A single serine defines an acyl carrier protein, because it anchors the flexible arm that carries the protein's cargo. The target here was an acyl carrier protein from Actinomycetes, and that serine lay at one edge of a mostly helical site faced by an antibody Fv. All structures and outcomes below come from computation, and no affinity was measured.

Target sequence: MPVQEQDISRIWADIIGIPEADIHTNFFDLGGHSLQLMEVVARLNEQLGIDVDVLALMEYPTVAEFTSHWNERDQA

Starting Fv: VH: EVQLLESGGGLVQPGGSLRLSCAASGFRIRKYHMSWVRQAPGKGLEWVSAIGDSPGRTYYADSVKGRFTISRDNSKNTLYLQMNSLRAEDTAVYYCAKYHNDSSYWGQGTLVTVSS VL: DIQMTQSPSSLSASVGDRVTITCRASQSIYALLNWYQQKPGKAPKLLIYAANNLQSGVPSRFSGSGSGTDFTLTISSLQPEDFATYYCQQIARSLIYTFGQGTKVEIK

A model of the two together, with the target as the first chain:
Amino acid sequence: MPVQEQDISRIWADIIGIPEADIHTNFFDLGGHSLQLMEVVARLNEQLGIDVDVLALMEYPTVAEFTSHWNERDQA
Amino acid sequence: EVQLLESGGGLVQPGGSLRLSCAASGFRIRKYHMSWVRQAPGKGLEWVSAIGDSPGRTYYADSVKGRFTISRDNSKNTLYLQMNSLRAEDTAVYYCAKYHNDSSYWGQGTLVTVSS
Amino acid sequence: DIQMTQSPSSLSASVGDRVTITCRASQSIYALLNWYQQKPGKAPKLLIYAANNLQSGVPSRFSGSGSGTDFTLTISSLQPEDFATYYCQQIARSLIYTFGQGTKVEIK
Repeated sequence: MPVQEQDISRIWADIIGIPEADIHTNFFDLGGHSLQLMEVVARLNEQLGIDVDVLALMEYPTVAEFTSHWNERDQA
Repeated sequence: EVQLLESGGGLVQPGGSLRLSCAASGFRIRKYHMSWVRQAPGKGLEWVSAIGDSPGRTYYADSVKGRFTISRDNSKNTLYLQMNSLRAEDTAVYYCAKYHNDSSYWGQGTLVTVSS
Repeated sequence: DIQMTQSPSSLSASVGDRVTITCRASQSIYALLNWYQQKPGKAPKLLIYAANNLQSGVPSRFSGSGSGTDFTLTISSLQPEDFATYYCQQIARSLIYTFGQGTKVEIK
């Protein structure tokens, strides 16, 4: 199931507590805290109906990178 | 139910080769990070190698780089570890492991003994 | 690349004791640290994921804390079934899942 950058950005912004999450800025550089990572995973999986692993967020730490990776993996 | 079943261990001489297999059931291995972890007799756990969910990235511990190759066959739902140029210090039980957030599944392990 | 150092390497304790095991990373791993229990002849069992999240089915006497480089596993009141070896594992480096050297908890 493809995901949209806008949806992921909104979830990140809400969890971090900022008005907008720039899609090219690393989660931690946006002000995210590492103890929030499992909340991000839970909300992404619940709201988008997907099965994200926390390690994918660390490997692809911007909204743009994560979205591109996730959408490409489902083509196989 | 998730199951991982390792096979292919045995006795091999130094310099020899073995291929370990890990047959997976209950999930599709192409969708998850998979790894090999070993434990020498009486010693701690040592991460050996991992393969990513996509685009198929591979990683190795320094102690095995250039000698071991991790791979998978998605059609057979099976993970492999090709071990070349084996040394005595490679003697260990080798576990196949799947990680996903709050879940960690391990096989029973397969023993590799490297001895002349 | 990231070294994980557990302390102590072994300890002796009595049933009912509070047990504390520490794990230190050579660089920040954020909160991305797992704790495992292993009994002889068995595969490791996940206790705590991502520093402080208790795995389903694990007794509440186990807890984890820490972020950055310093992490602690605590057993608030040691039980006979808790005599085992405990390992920390970092999961912050993508697909590089290095372990600490282990801490053996023995009955006194």

Heavy-chain residues carry the prefix H:, light-chain residues L:, and target residues none. Numbering runs sequentially along each chain and follows no antibody scheme.

At the start, the light chain covered that serine, S34, along with F28, M38 and M58. The heavy-chain loops reached D51, D53, E59, H69 and R73, and both chains met at L55.

The first variant combined H:K31D, H:H33Y and H:Y99H. In CDR-H1, H:K31 had hydrogen-bonded to R73 through its backbone and H:H33 had rested on L55, while H:Y99 in CDR-H3 only grazed D53. Predicted binding was stronger, and this became the running best. H:D31 kept the backbone bond and added a salt bridge to R73, while H:Y33 spread over D53, L55, A56 and E59 and hydrogen-bonded to E59. H:H99 still did little. Either CDR-H1 swap could have contributed, but they were not separated.

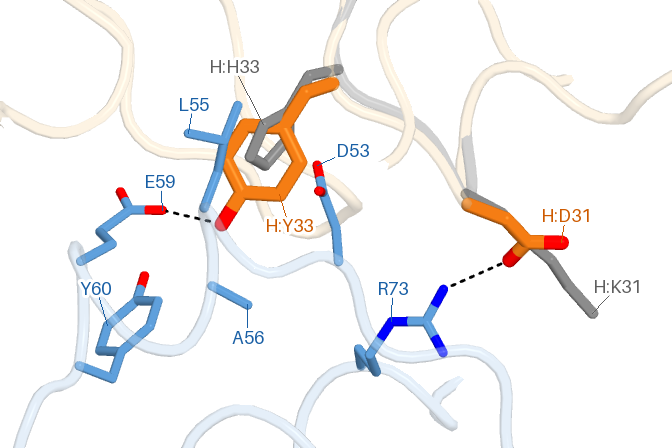
H:H33Y and H:K31D beside D53, L55, A56, E59, Y60 and R73, with old side chains gray, new ones orange and target residues blue. These views use one predicted model apiece and draw its polar contacts as dashes; only those that persist from model to model count as bonds in the text.

Next came H:Y33F, H:D53R and H:H100K. Besides the new tyrosine, these replaced a CDR-H2 aspartate that bonded to H69 and R73 and a CDR-H3 histidine that lay against D51 and D53. The modelled interaction got much weaker. No reliable pose emerged, leaving no contacts to read. Losing the tyrosine hydroxyl and placing an arginine near R73 were both plausible costs.

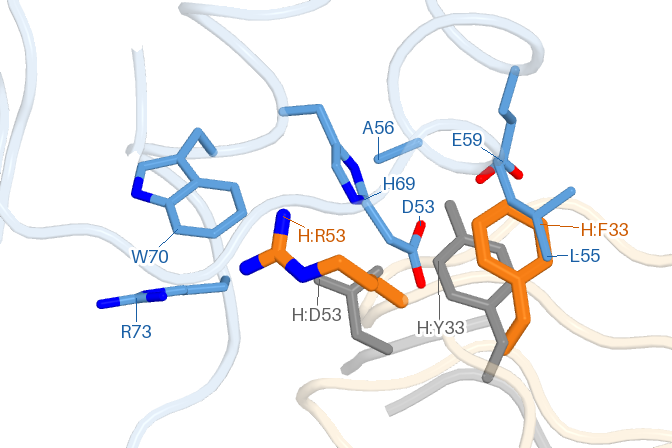
H:Y33F and H:D53R, with D53, L55, A56, E59, H69, W70 and R73.

Another variant carried H:D31E, H:Y59L and L:L95R. H:D31 had paired with R73, H:Y59 had packed against and hydrogen-bonded to E59, and L:L95 in CDR-L3 had brushed L55 and E59. By the model, it was less likely to bind. L:R95 formed a salt bridge with E59, but H:L59 lost touch with the target and H:E31 hardly reached R73. The new charge pair apparently did not cover the losses.

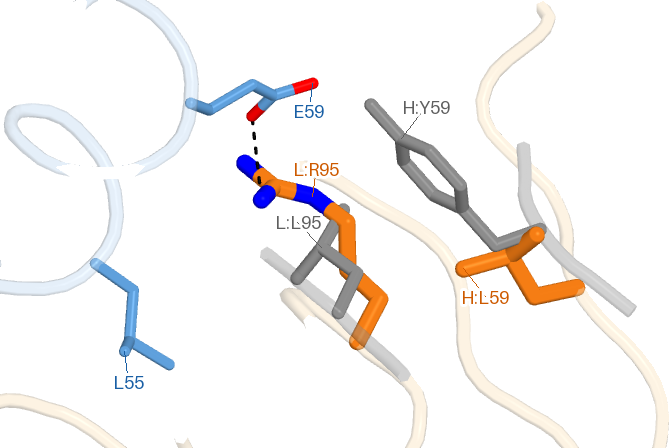
L:L95R and H:Y59L near L55 and E59.

H:R30S, H:Y33L and H:D53E were tried together. H:R30 had only skimmed Q75 and A76, whereas H:Y33 covered the patch around L55 and H:D53 held H69 and R73. The combination was expected to hurt. H:S30 made no lasting contact, H:L33 scarcely met L55, and H:E53 kept the salt bridge but lost H69. Leucine probably lacked the reach of the ring, though the other swaps may have shared the blame.

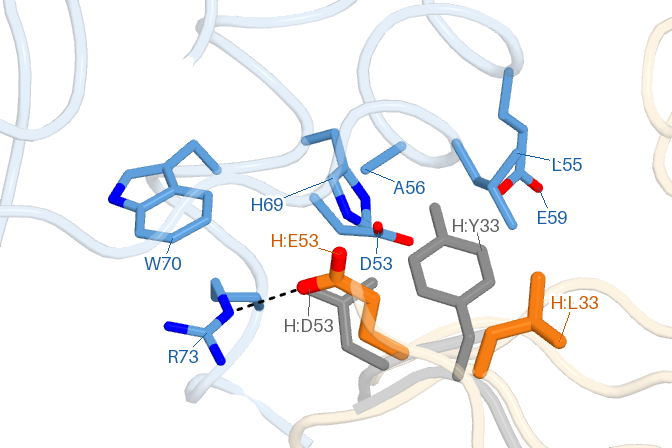
H:D53E and H:Y33L, with D53, L55, A56, E59, H69, W70 and R73.

H:R57L, on its own, replaced a CDR-H2 arginine lying against E59 and Y60. Predicted binding was weaker. The leucine made only glancing contact with either, and H:Y33 lost both its hold on A56 and its hydrogen bond to E59. A long, positive side chain seemed better suited to this acidic spot, and may also have steadied the nearby tyrosine.

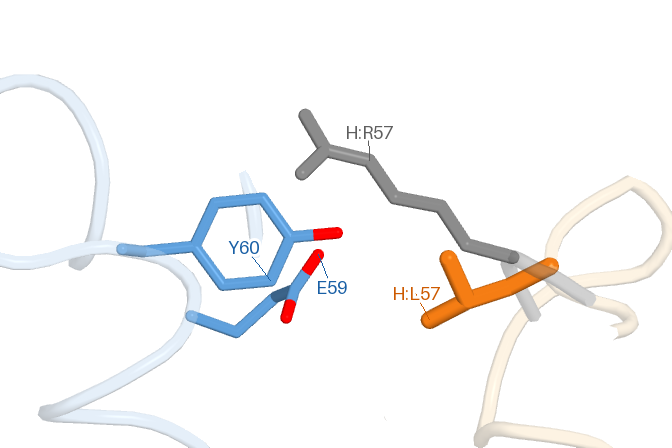
H:R57L beside E59 and Y60.

H:D31F put an aromatic ring in place of the aspartate that held R73 by a salt bridge and a backbone bond. The modelled interaction stayed about the same, and the running best kept its aspartate. H:F31 packed against R73, and H:R30 picked up contacts with A76. These may have offset the lost bonds, so a negative charge did not appear essential here.

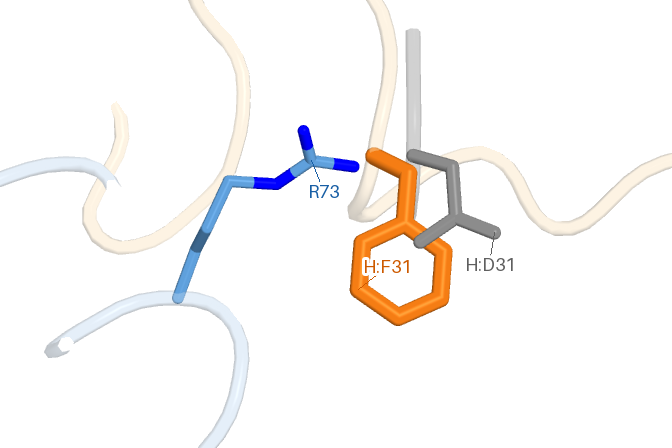
H:D31F beside R73.

H:N101R altered a CDR-H3 residue that packed against M38 and D53 and hydrogen-bonded to the main chain of V52 and V54, with a further bond from its own backbone to D53. The model made this variant less likely to bind. Arginine kept the bond to D53 and gained a salt bridge with D51, but gave up the rest. Asparagine's small amide can both donate and accept hydrogen bonds, which probably suited the exposed main chain better.

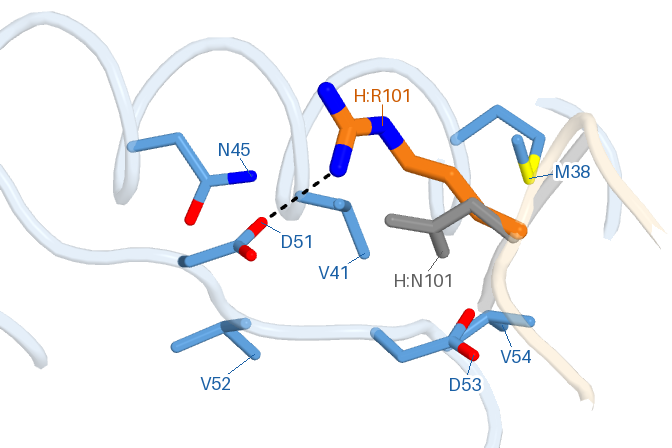
H:N101R among M38, V41, N45, D51, V52, D53 and V54.

One position along, H:D102F replaced an aspartate with no steady contact on the target. The modelled interaction got stronger, and the swap joined the running best. The ring settled against M38, V54 and M58, while H:N101 gained packing on V54 and lost its bond to V52, and H:H100 stopped packing against D51 and D53. The likely benefit was covering a hydrophobic patch that a charged side chain had left unused.

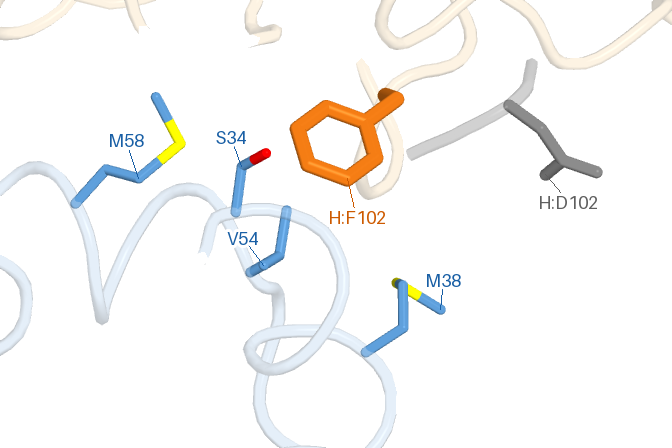
H:D102F with S34, M38, V54 and M58, the old binder laid onto the new pose.

The following variant joined H:R30Q, H:S54E and L:Y30I. H:R30 and H:S54 had made only faint contact around R73, D74 and Q75, and L:Y30 in CDR-L1 had leaned on F28. Predicted binding was far weaker. H:Q30 bonded to the backbone of A76, and H:E54 reached H69 and R73, but L:I30 touched nothing consistently and H:Y33 slipped off A56 and E59. Gains at the rim may have come at the expense of the centre, although the contacts did not fully explain so large a drop.

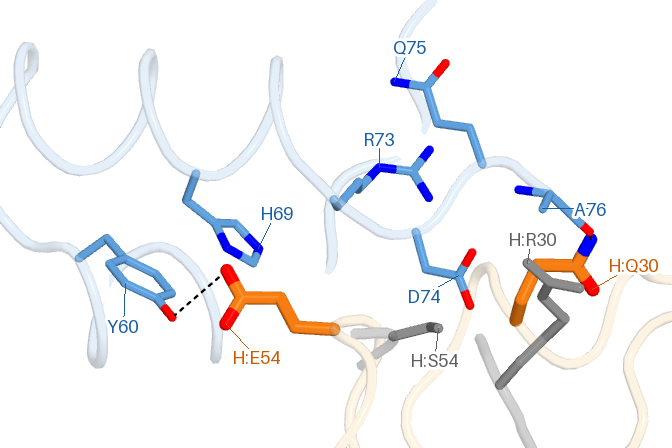
H:S54E and H:R30Q, with Y60, H69, R73, D74, Q75 and A76.

H:N101I changed only the asparagine, which by then packed against V54 and hydrogen-bonded to D53 and the V54 backbone. This was expected to hurt badly. The complex could no longer be placed with confidence. Isoleucine is similar in size but has no polar group on its side chain, which again suggested that the amide mattered.

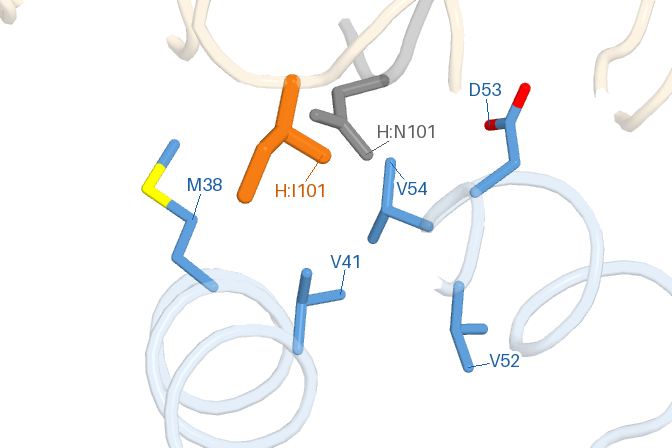
H:N101I among M38, V41, V52, D53 and V54.

Then came H:Y59S, L:A31S and L:L32I. H:Y59 had been bonded to E59, while in CDR-L1 L:A31 grazed S34 and L:L32 packed against S34 and M58. The result was more likely to bind, by the model, and all three swaps were carried forward. The light-chain contacts changed little and H:S59 left the interface, but H:R57 now formed a salt bridge with E59 and L:L95 packed against it. Removing the tyrosine may have made room for them, though the leucine tried there earlier had come with no overall gain.

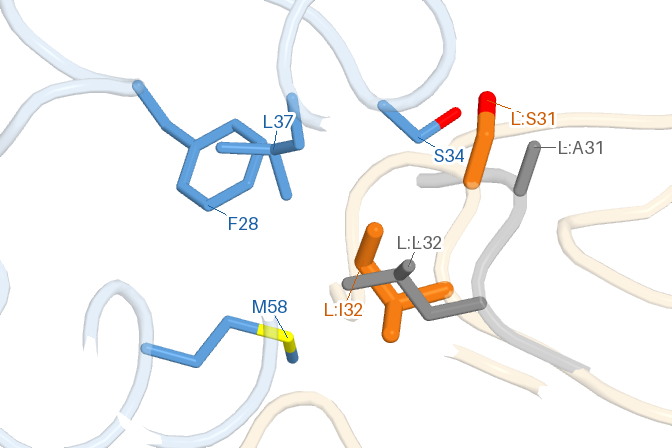
L:L32I and L:A31S, with F28, S34, L37 and M58.

H:S54Y and L:Y30D changed opposite ends of the interface, where H:S54 barely reached R73 and D74 and L:Y30 rested on F28. Predicted binding was stronger, making this the running best. H:Y54 lay across E72, R73 and A76 and made backbone hydrogen bonds with Y60 and H69. L:D30 hydrogen-bonded to both the side chain and the backbone of S34, as a short carboxylate often does at the start of a helix. Both looked useful, but neither was tested alone.

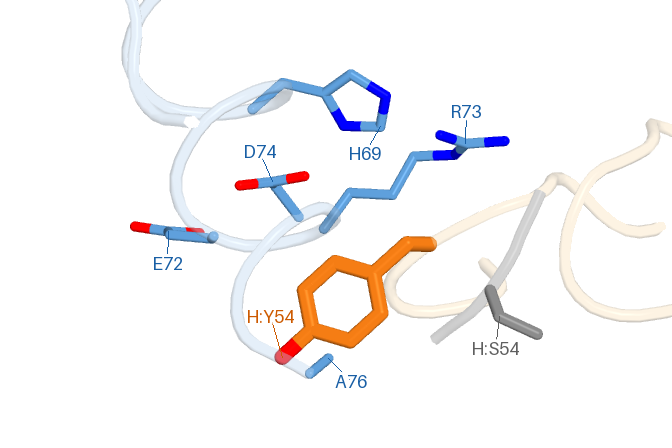
H:S54Y beside H69, E72, R73, D74 and A76.

A further variant brought together H:Y32I, H:Y33K and H:D53E. H:Y32 had no stable contact, H:Y33 covered L55, A56 and E59, and H:D53 held H69 and R73 despite sitting near E59. The modelled interaction became far weaker. H:I32 stayed idle, and H:K33 touched L55 and formed salt bridges with D53 and E59. However, H:E53 lost its partners and sat close to those same two acids, and H:Y54 lost its backbone bonds. Charge repulsion and the missing ring were both likely costs.

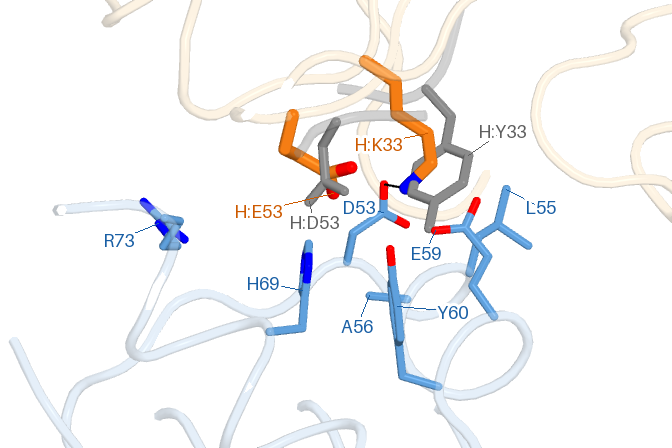
H:Y33K and H:D53E, with D53, L55, A56, E59, Y60, H69 and R73.

H:R57N was paired with H:N101M. The arginine had engaged E59 and Y60, and the asparagine had packed against M38 and V54 while bonding to D53 and V54. By the model, this design was much less likely to bind. H:N57 hardly reached E59, H:M101 lay against S34, V54 and M58 without hydrogen bonds, and H:D31 and H:D53 each lost a bond to R73. Removing two polar anchors probably let the whole Fv shift.

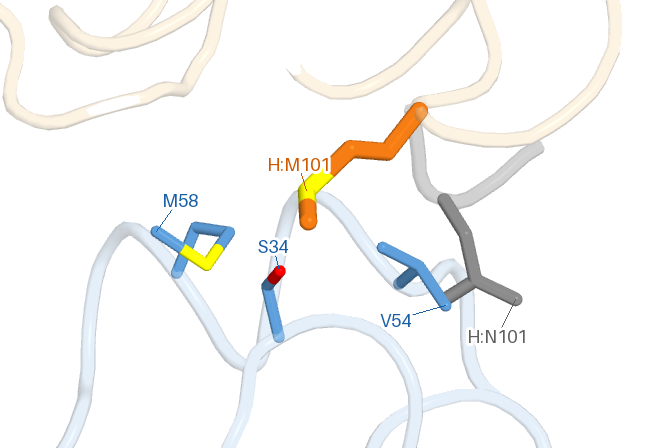
H:N101M with S34, V54 and M58, the old binder laid onto the new pose.

H:D31T, L:D30N and L:I91T replaced the aspartates that gripped R73 and S34, plus a CDR-L3 isoleucine that brushed L55 and M58. Together they were expected to hurt a great deal. H:T31 merely packed against R73, L:N30 let go of S34, L:T91 only skimmed M58, and H:Y54 lost its backbone bonds. Since H:D31 had proved replaceable by phenylalanine, the loss at S34 was a reasonable suspect, though an unproven one.

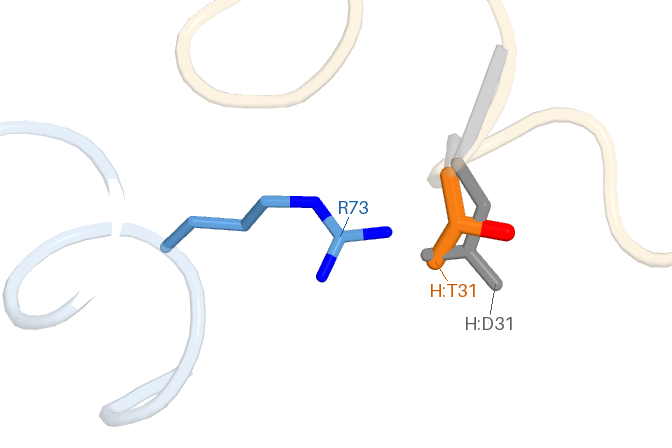
H:D31T beside R73.

Another trio was H:Y33W, H:N101R and L:I32L, changing the tyrosine over L55, the asparagine at V54 and an isoleucine against S34. Predicted binding fell sharply. The model found no dependable arrangement for the complex. H:N101R had already been unfavorable alone, and the bulkier tryptophan may have added to the problem.

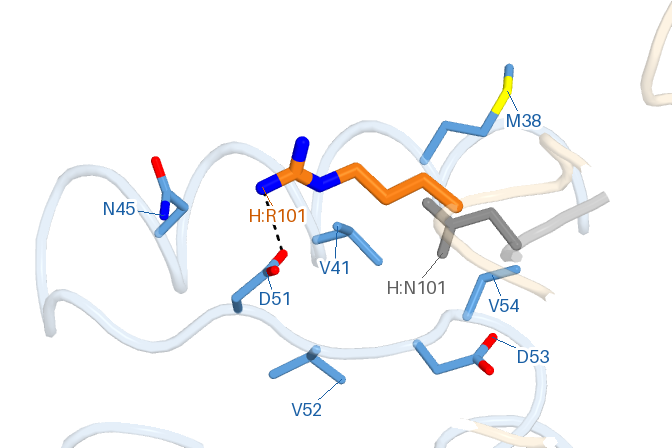
H:N101R, with M38, V41, N45, D51, V52, D53 and V54.

H:Y33R, made alone, replaced the ring that packed against L55, A56 and E59 and hydrogen-bonded to E59. The modelled interaction got much weaker. Arginine stayed on L55 and formed a salt bridge with D53, but lost A56 and E59, while H:Y54 lost its bond to Y60 and L:S94 came off E59. Even among acidic residues, a flat ring tipped with a hydroxyl seemed to fit better than a positive charge.

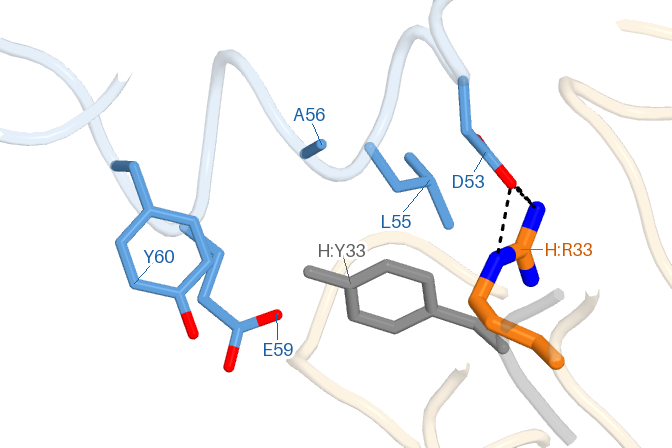
H:Y33R beside D53, L55, A56, E59 and Y60.

The best design overall was the one reached with H:S54Y and L:Y30D, which also carried H:K31D, H:H33Y, H:Y59S, H:Y99H, H:D102F, L:A31S and L:L32I. Its predicted binding was far stronger than that of the starting Fv, and its interface was modelled with confidence.

Final Fv: VH: EVQLLESGGGLVQPGGSLRLSCAASGFRIRDYYMSWVRQAPGKGLEWVSAIGDYPGRTSYADSVKGRFTISRDNSKNTLYLQMNSLRAEDTAVYYCAKHHNFSSYWGQGTLVTVSS VL: DIQMTQSPSSLSASVGDRVTITCRASQSIDSILNWYQQKPGKAPKLLIYAANNLQSGVPSRFSGSGSGTDFTLTISSLQPEDFATYYCQQIARSLIYTFGQGTKVEIK

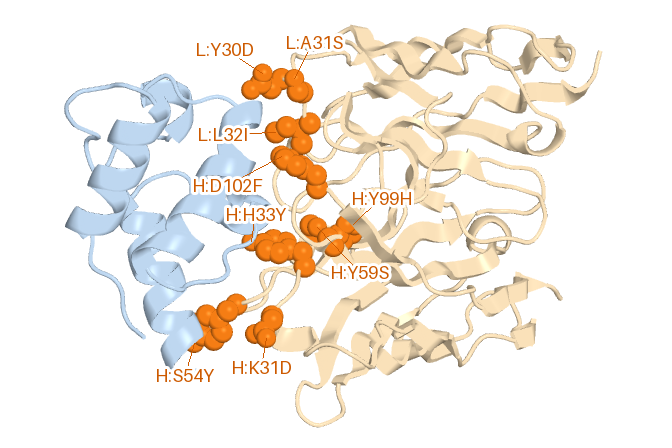
The whole final complex, with the target pale blue, the binder pale orange and the side chains that differ from the start as orange spheres.

Against this target, the predictions favored a centre built on three residues: tyrosine at H:33 to cover L55 and A56 and bond to E59, asparagine at H:101 to meet the main chain at V54, and phenylalanine at H:102 to cover M38 and V54. Arginine at H:57 suited E59 and Y60. On the R73 side, they favored aspartate at H:53 and tyrosine at H:54, and at S34 an aspartate at L:30, although these three were only changed alongside other swaps. H:31 was more forgiving, accepting either aspartate or phenylalanine.

The predictions argued against trading the central tyrosine or asparagine for a charged or purely hydrophobic side chain, shortening H:R57, or pushing an acid toward D53 and E59. Above all, a new salt bridge was not expected to help when it displaced close packing and well-placed hydrogen bonds.